# Reshaping a minibinder for an AMMECR1 domain protein

The target was an AMMECR1 domain-containing protein from Arcobacteraceae, possibly a single domain of a longer chain. Its binding site combined a helical surface with neighbouring strands and loops.

Target sequence: MDLKVLLDIARKSIFTYFDKSLVLNKEFYLSNFDELSEQRASFVTLTINGRLRGCIGSLTAHTQLYEDVFINARKAAFNDPRFEPLQFKDFTNIKIEVSVLTPPKRVTYIDRYDLKDKIIPNKHGVILSYNENQATFLPQVWEQLPSFDEFINSLCLKANVSASCLEENAQIFIYEAMKIKE

Starting binder, a helical protein of 91 residues: NKEGEKELKSAINELLDRLMKLILHYDDEEEKEEIRENVKKQLREIAEELREEGKLGESEEKIVEIGEKRIDNLVEVFMKKLREKKEEKKQ

Folding the sequences together gives this model.
Amino acid sequence: MDLKVLLDIARKSIFTYFDKSLVLNKEFYLSNFDELSEQRASFVTLTINGRLRGCIGSLTAHTQLYEDVFINARKAAFNDPRFEPLQFKDFTNIKIEVSVLTPPKRVTYIDRYDLKDKIIPNKHGVILSYNENQATFLPQVWEQLPSFDEFINSLCLKANVSASCLEENAQIFIYEAMKIKE
Amino acid sequence: NKEGEKELKSAINELLDRLMKLILHYDDEEEKEEIRENVKKQLREIAEELREEGKLGESEEKIVEIGEKRIDNLVEVFMKKLREKKEEKKQ
């Protein structure tokens, strides 16, 4: 899929908030871009002059990718509690980045050392599932937890499981955040 | 009851996802501490609502205690990293 269509959706989602006479043709997008009808999670990041101005996203997909990007763009612009709602005078100054999460893929591994070799810091988000306990870290968590041991132990803490779960065949899934920016 | 306790555990997981989003974004110990307290307050409010609806049984206190411990432990990971960063700058 050409990820540039996600930037188009995000920008027009924000613009049509300011100009109510315009309505996005959802059927055009869904008819021309099959992946937009898939349930996938996304993040929309707005910057002005290189500085963060809003960032809203989903960890799990609850709607079509089209809708997720449309809604997250509006939330990033107008409903991010860290920032005042975007003003129209600033609309032409924003730069948009959209991230889409790839479907999680199960990792087979023998032990934690084998697992370490199969997870790439700063690239992979990780989902841990052990019995009824589950937790997810986004790829950006590596920025603050760059060590595999710190990353995976903290993920286990989040899931309320012992790190020894890795010797008991805890399920590990990896995914990536695919980015496109203006 | 069993359904209410499952609902509480699910709410705790959602709160932890929210905690991660906030804690990674703010680089100040006071803000991270405020986030910790706000998330724990939200946990207690959710548990109280479920209790008032008669959905929680004997194990509620343990589920809440575990949830608060998970919040504290996760915040301390990032607090430690923040403090280490400050010490490196002084050197």
């Amino acid at each position: 899929m050409d990820l540039k269509v996600l930037l188009d959706i995000a920008r027009k989602s924000i613009f049509t908030y300011f100009d109510k006479s315009l309505v996005l043709n959802k059927e055009f997008y869904l008819s021309n871009f099959d992946e937009l009808s898939e349930q996938r999670a996304s993040f929309v990041t707005l910057t002005i002059n290189g500085r963060l101005r809003g960032c809203i996203g989903s960890l799990t997909a609850h709607t079509q990718l089209y809708e997720d990007v449309f809604i997250n763009a509006r939330k990033a612009a107008f409903n991010d509690p860290r920032f005042e709602p975007l003003q129209f005078k600033d609309f032409t100054n924003i730069k948009i980045e959209v991230s889409v999460l790839t479907p999680p893929k199960r990792v087979t591994y023998i032990d934690r050392y084998d697992l370490k070799d199969k997870i790439i810091p700063n690239k992979h988000g990780v989902i841990l599932s052990y019995n009824e306990n589950q937790a997810t870290f986004l790829p950006q968590v590596w920025e603050q937890l760059p060590s595999f041991d710190e990353f995976i132990n903290s993920l286990c803490l989040k899931a309320n499981v012992s790190a020894s779960c890795l010797e008991e065949n805890a399920q590990i899934f990896i995914y990536e955040a695919m980015k496109i920016k203006e | 009851n069993k359904e209410g306790e499952k609902e509480l555990k699910s709410a705790i997981n959602e709160l932890l996802d929210r905690l991660m989003k906030l804690i990674l974004h703010y680089d100040d110990e006071e803000e991270k501490e405020e986030i910790r307290e706000n998330v724990k307050k939200q946990l207690r409010e959710i548990a109280e609502e479920l209790r008032e609806e008669g959905k929680l049984g004997e194990s509620e206190e343990k589920i809440v205690e575990i949830g608060e411990k998970r919040i504290d432990n996760l915040v301390e990971v990032f607090m430690k990293k923040l403090r280490e960063k400050k010490e490196e700058k002084k050197q």

All structures and outcomes described here were computed, and none was measured in an experiment.

The starting binder engaged the target through helices 1 and 3, with its L16, D17, M20, R70 and L74 gathered around target K158. Each design was made from, and compared with, the best one so far, called the baseline. Substituted positions always belong to the binder.

## Design 1

Helix 3 received V to F at position 77 and F to Y at position 78. Both original residues rested on target L145, and F78 also touched target Q144. The model indicated a much weaker interface.

No reliable binding pose emerged. Added bulk may have crowded this surface, though the two substitutions could not be judged separately.

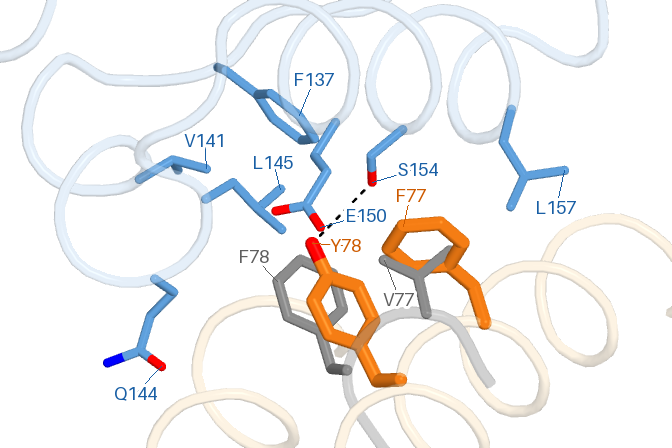
V to F at position 77 and F to Y at position 78 near target Q144 and L145, with old side chains gray, new ones orange and target residues blue. Dashes in these pictures mark polar contacts in a single prediction; the text goes by what most predictions agree on, which may be fewer bonds.

## Design 2

F to Q at position 78 replaced the ring lying against target Q144 and L145. Under this substitution, predicted binding was far worse.

The binder could not be placed with confidence. A flexible, polar glutamine was probably a poor replacement for a broad hydrophobic face beside a leucine.

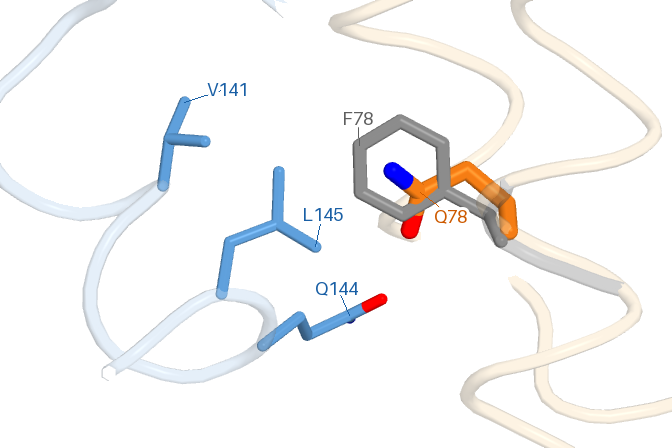
F to Q at position 78, overlaid on the earlier pose, with target V141, Q144 and L145.

## Design 3

This design combined M to I at position 20, in helix 1, with L to Q at position 74, in helix 3. M20 had touched target F137, V141 and K158, and L74 had leaned on the same lysine. The variant was predicted to bind much less strongly than the baseline.

I20 no longer reached target V141. Q74 stayed against target K158 and hydrogen bonded to the backbone of target S154, while binder N73 met target L157. These gains apparently did not repay the loss of hydrophobic packing at one or both positions.

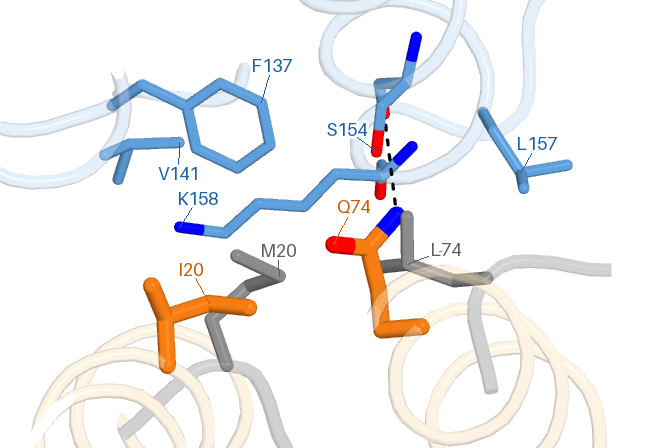
M to I at position 20 and L to Q at position 74, with target F137, V141, S154 and K158.

## Design 4

L to E at position 50 altered a helix 2 residue with no lasting target contact, while L to I at position 74 altered one resting on target K158. With both introduced, the binder was modelled as neither appreciably tighter nor weaker, and the baseline stayed.

I74 touched target F137 as well as K158. Binder K9 gained a salt bridge to target E132, but binder R18 approached the like-charged target R82, and binder M20 lost target V141. Gains and losses may have cancelled.

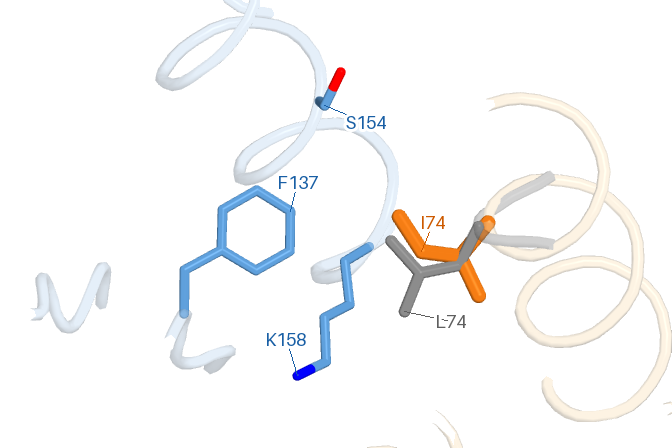
L to I at position 74, with the old binder overlaid on the new pose beside target F137, S154 and K158.

## Design 5

Here R to K at position 70 accompanied L to I at position 74. R70 had hydrogen bonded to the backbone of target K158 and touched target N160, while L74 lay against that lysine. The variant was predicted to be the weaker binder by a wide margin.

There was no dependable pose to inspect. Isoleucine had been tolerated in design 4, so suspicion fell on the new lysine or on the combination.

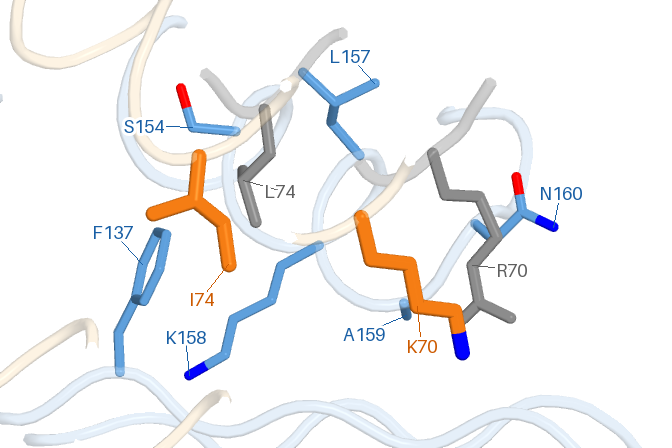
R to K at position 70 and L to I at position 74, with target F137, K158 and N160.

## Design 6

Helix 1 received L to Q at position 16 and D to E at position 17. L16 had rested on target K158, while D17 formed a salt bridge with it and touched target L59. According to the model, the pair weakened the interface.

E17 preserved the aspartate's contacts, but Q16 only grazed target K158, and binder M20 lost target V141. Poorer cover for the lysine's hydrocarbon stem was a plausible cause.

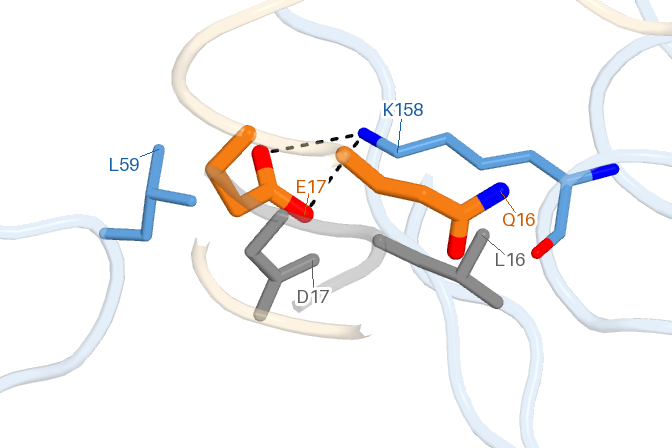
L to Q at position 16 and D to E at position 17, with target L59 and K158.

## Design 7

L to S at position 24 was paired with R to E at position 70. L24, in helix 1, had met target Q144 through packing and a backbone hydrogen bond, and R70 had engaged target K158 and N160. Computed binding was far worse.

The pose was uncertain. Serine offers little packing surface, and glutamate cannot donate arginine's hydrogen bond, so either might have contributed.

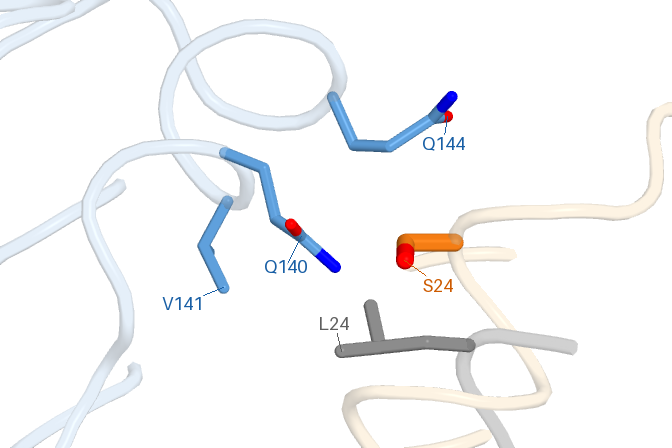
L to S at position 24, with target Q140, V141 and Q144.

## Design 8

Helix 3 took F to W at position 78 and K to L at position 81. F78 had touched target Q144 and L145, while K81 lay on that leucine and paired with target E150. This variant was expected to bind far less strongly than the baseline.

No convincing arrangement was found. The larger ring may have fitted badly, and leucine could not preserve the salt bridge.

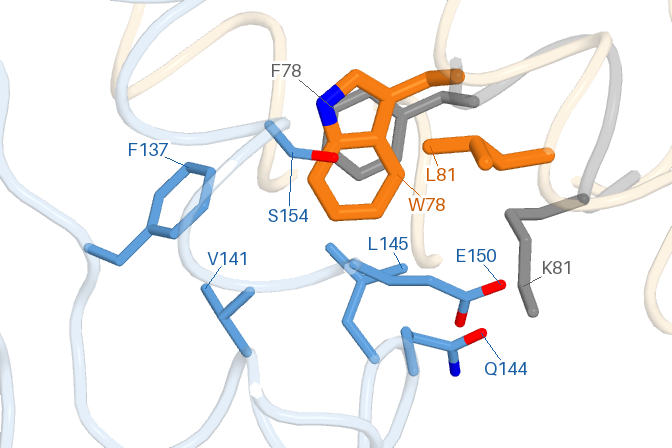
F to W at position 78 and K to L at position 81, with target Q144, L145 and E150.

## Design 9

L to W at position 16 changed a helix 1 residue flanking target K158. Once it was introduced, the protein became a much weaker binder in the prediction.

Its placement was unresolved. The rigid indole was probably too large for the space beside the lysine.

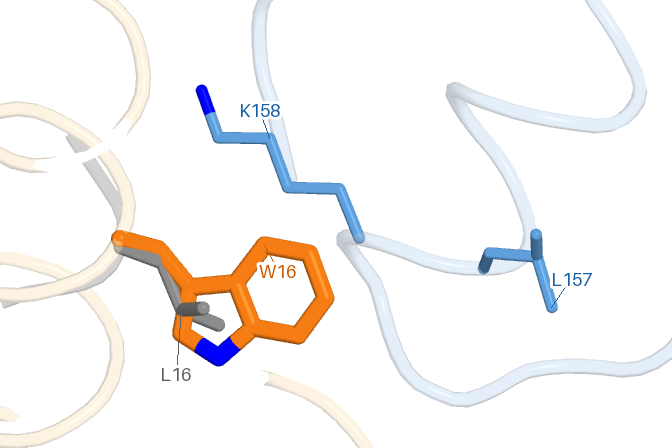
L to W at position 16, overlaid on the earlier pose, with target L157 and K158.

## Design 10

E to T at position 7 came with H to E at position 25, both in helix 1. E7 had no persistent target contact, whereas H25 rested on target L52. In the model, this was by far the weaker binder.

No trustworthy pose resulted. A carboxylate against leucine seemed the likelier problem, although threonine could also have destabilised the helix.

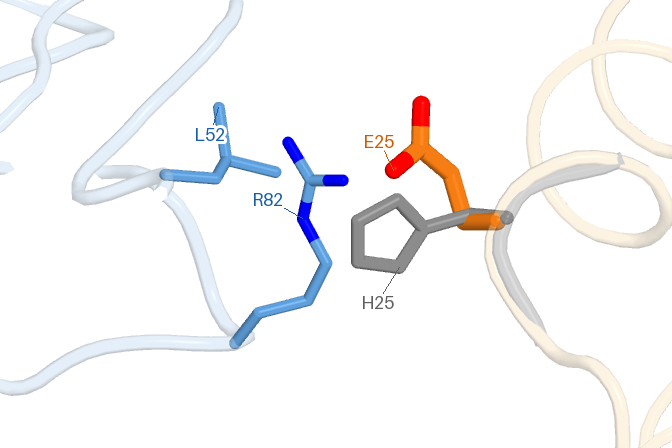
H to E at position 25, overlaid on the earlier pose, with target L52 and R82.

## Design 11

Helix 1 received R to Y at position 18 and M to E at position 20. R18 had no stable target partner, while M20 lay among target F137, V141 and K158. The model indicated a stronger interface, and this design became the baseline.

Y18 lay against target D80 and hydrogen bonded to it. E20 kept the packing against target F137 and V141, adding a hydrogen bond to the backbone of target L138 and a salt bridge to target K158. Binder N73, L74 and V77 also gained contacts. Glutamate apparently satisfied polar groups that methionine could not, but neither substitution was tested alone.

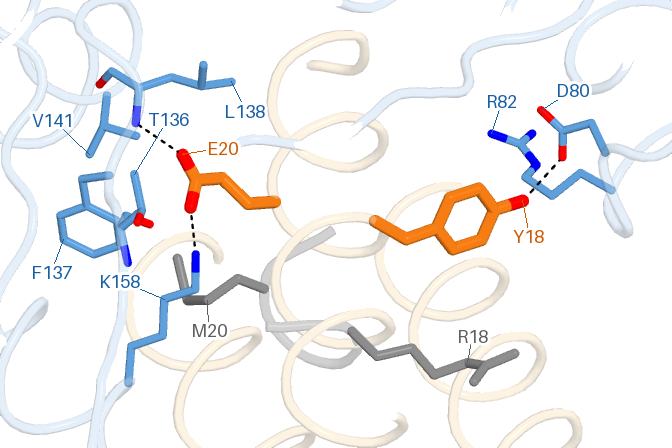
R to Y at position 18 and M to E at position 20, with target D80, F137, L138 and K158.

## Design 12

L to W at position 74 replaced a leucine now touching target F137 and K158. Under this substitution, modelled binding was far worse.

The binder had no well-defined pose. Given the earlier tolerance of isoleucine, the space probably suited only a medium-sized hydrophobic residue.

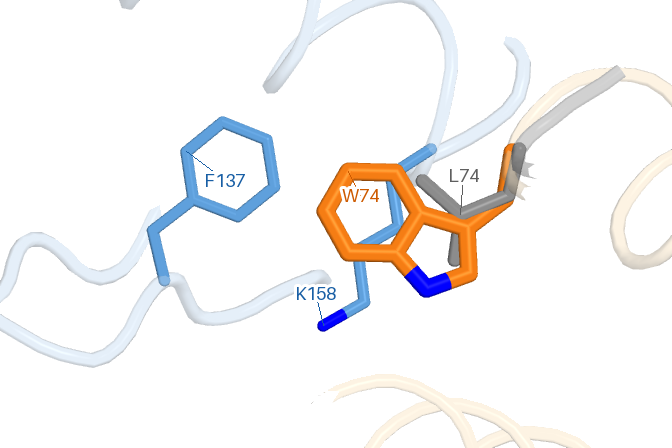
L to W at position 74, with target F137 and K158.

## Design 13

K to L at position 21 was combined with K to R at position 85. K21, in helix 1, had touched target F43 and C55 and hydrogen bonded to the backbone of target G57. K85, in helix 3, had no regular partner. The variant was predicted to bind more strongly than the baseline, and both substitutions were carried forward.

L21 retained target F43 and C55 without the hydrogen bond, R85 brushed target Q144, and binder E20 gained packing against target L138. Leucine plausibly suited the nonpolar strand surface better than a charge did, though R85 may have contributed.

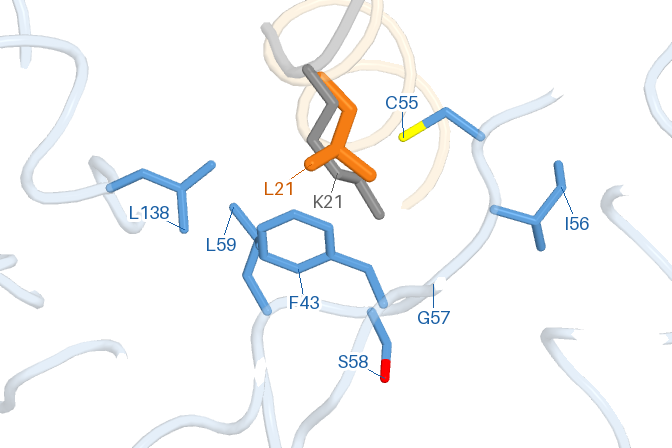
K to L at position 21, with target F43, C55 and G57.

## Design 14

R to N at position 70 shortened the residue contacting target N160 and the backbone of target K158. With it in place, predicted binding was about as tight as before, and the baseline was retained.

N70 only skimmed those residues, while binder L16, E31 and F78 picked up target K158, R82 and L145, respectively. The arginine's hydrogen bond therefore looked dispensable here, leaving design 5 without a simple explanation.

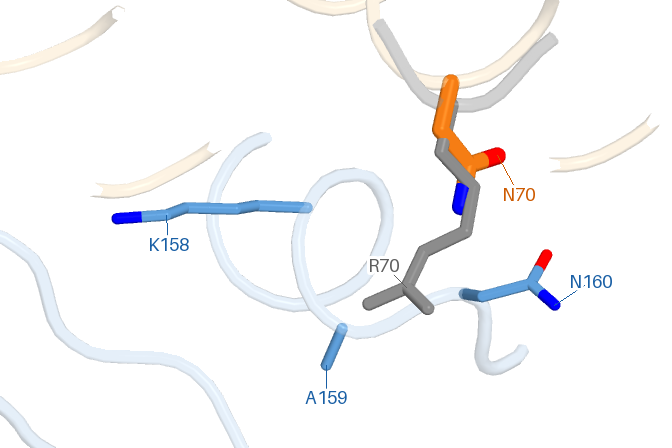
R to N at position 70, with target K158, A159 and N160.

## Design 15

E to D at position 20 trimmed the glutamate that touched target F137, L138 and V141 and paired with target K158. Relative to the baseline, this was computed to be the weaker binder.

D20 kept the salt bridge and target F137 but lost target V141 and L138, including the backbone hydrogen bond. Charge without sufficient reach seemed inadequate.

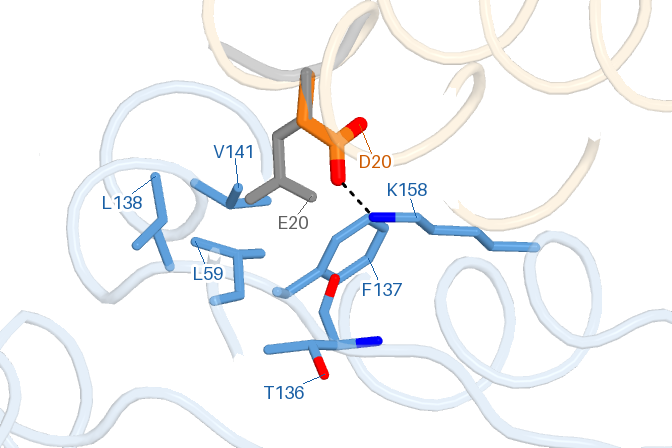
E to D at position 20, with target F137, L138, V141 and K158.

## Design 16

E to H at position 20 came with N to S at position 38. E20 had linked the target's L138 backbone to its K158, and N38, in helix 2, had grazed target P81. The model reported a weakened interface.

H20 kept the backbone hydrogen bond and touched target L59, F137 and L138, but lost the salt bridge and target V141. S38 lightly met target R82. Together with design 15, this suggested that position 20 benefited from making both polar interactions.

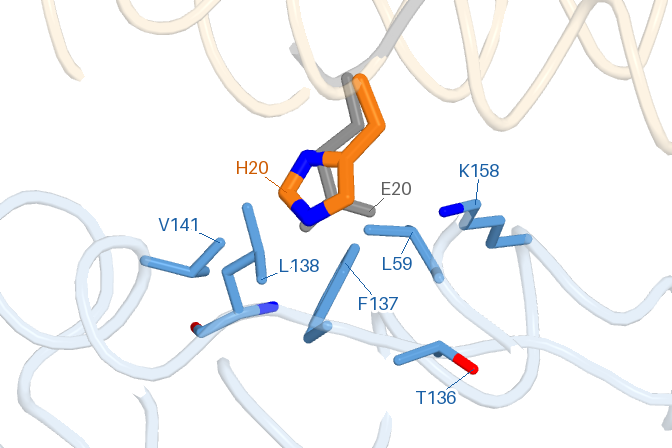
E to H at position 20, with target L59, F137, L138 and K158.

## Design 17

K to Y at position 32 changed a helix 2 residue with no sustained target contact. Predicted binding was better, and the design became the baseline.

Y32 made only glancing contact with target Q144, too little to explain the gain. Binder H25 now touched target T45, and binder E31 formed a salt bridge with target R82, so the effect may have been indirect, perhaps through how the helices sat together.

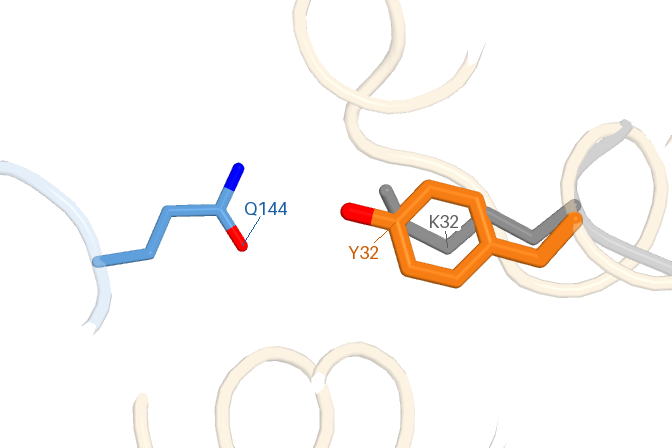
K to Y at position 32, with target Q144.

## Design 18

Y to S at position 32 removed the ring that had brushed target Q144. The variant was expected to bind less strongly than the baseline.

S32 made no lasting target contact. Binder H25 lost target T45 and binder N38 lost target R82, although binder Y26 and R85 gained contacts. This again suggested that tyrosine supported the surrounding interface.

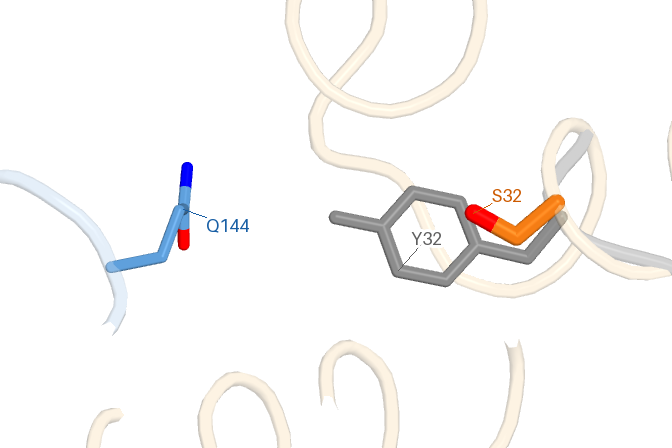
Y to S at position 32, with target Q144.

## The final binder and what the target favors

Design 17 was the best overall: NKEGEKELKSAINELLDYLELLILHYDDEEEYEEIRENVKKQLREIAEELREEGKLGESEEKIVEIGEKRIDNLVEVFMKKLRERKEEKKQ

It carried R to Y at position 18, M to E at position 20, K to L at position 21, K to Y at position 32 and K to R at position 85. Its predicted binding was far better than the starting binder's, with a confidently modelled interface.

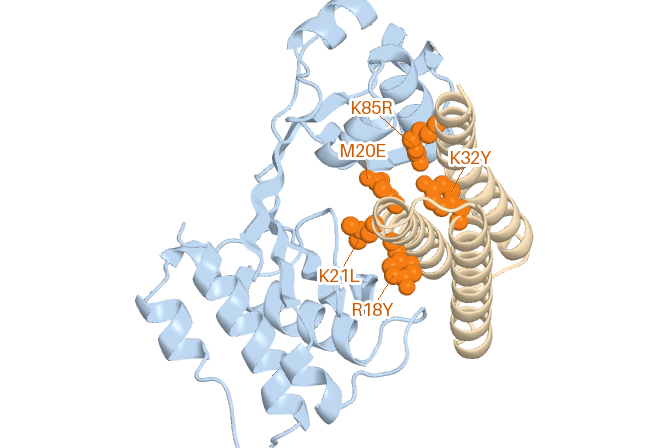
The final complex, with the target pale blue, the binder pale orange and side chains that differ from the start as orange spheres.

The predictions favored surrounding target K158 with medium-sized hydrophobic residues at binder positions 16 and 74 and acids at 17 and 20. Glutamate suited position 20 best, apparently because it reached both that lysine and the backbone of target L138. On helix 3, the favored arrangement kept V77, F78 and K81 against the target surface formed by V141, Q144, L145 and E150, while position 70 accepted arginine or asparagine.

Toward the strands and loops, the best design placed Y18 at target D80, L21 on target F43 and C55, H25 on target T45 and L52, and E31 and E34 beside target R82, though none of these was tested alone. Tyrosine was preferred at position 32 despite little direct contact. The predictions argued most directly against tryptophan at 16 or 74, glutamine at 78, a shorter acid at 20 and serine at 32.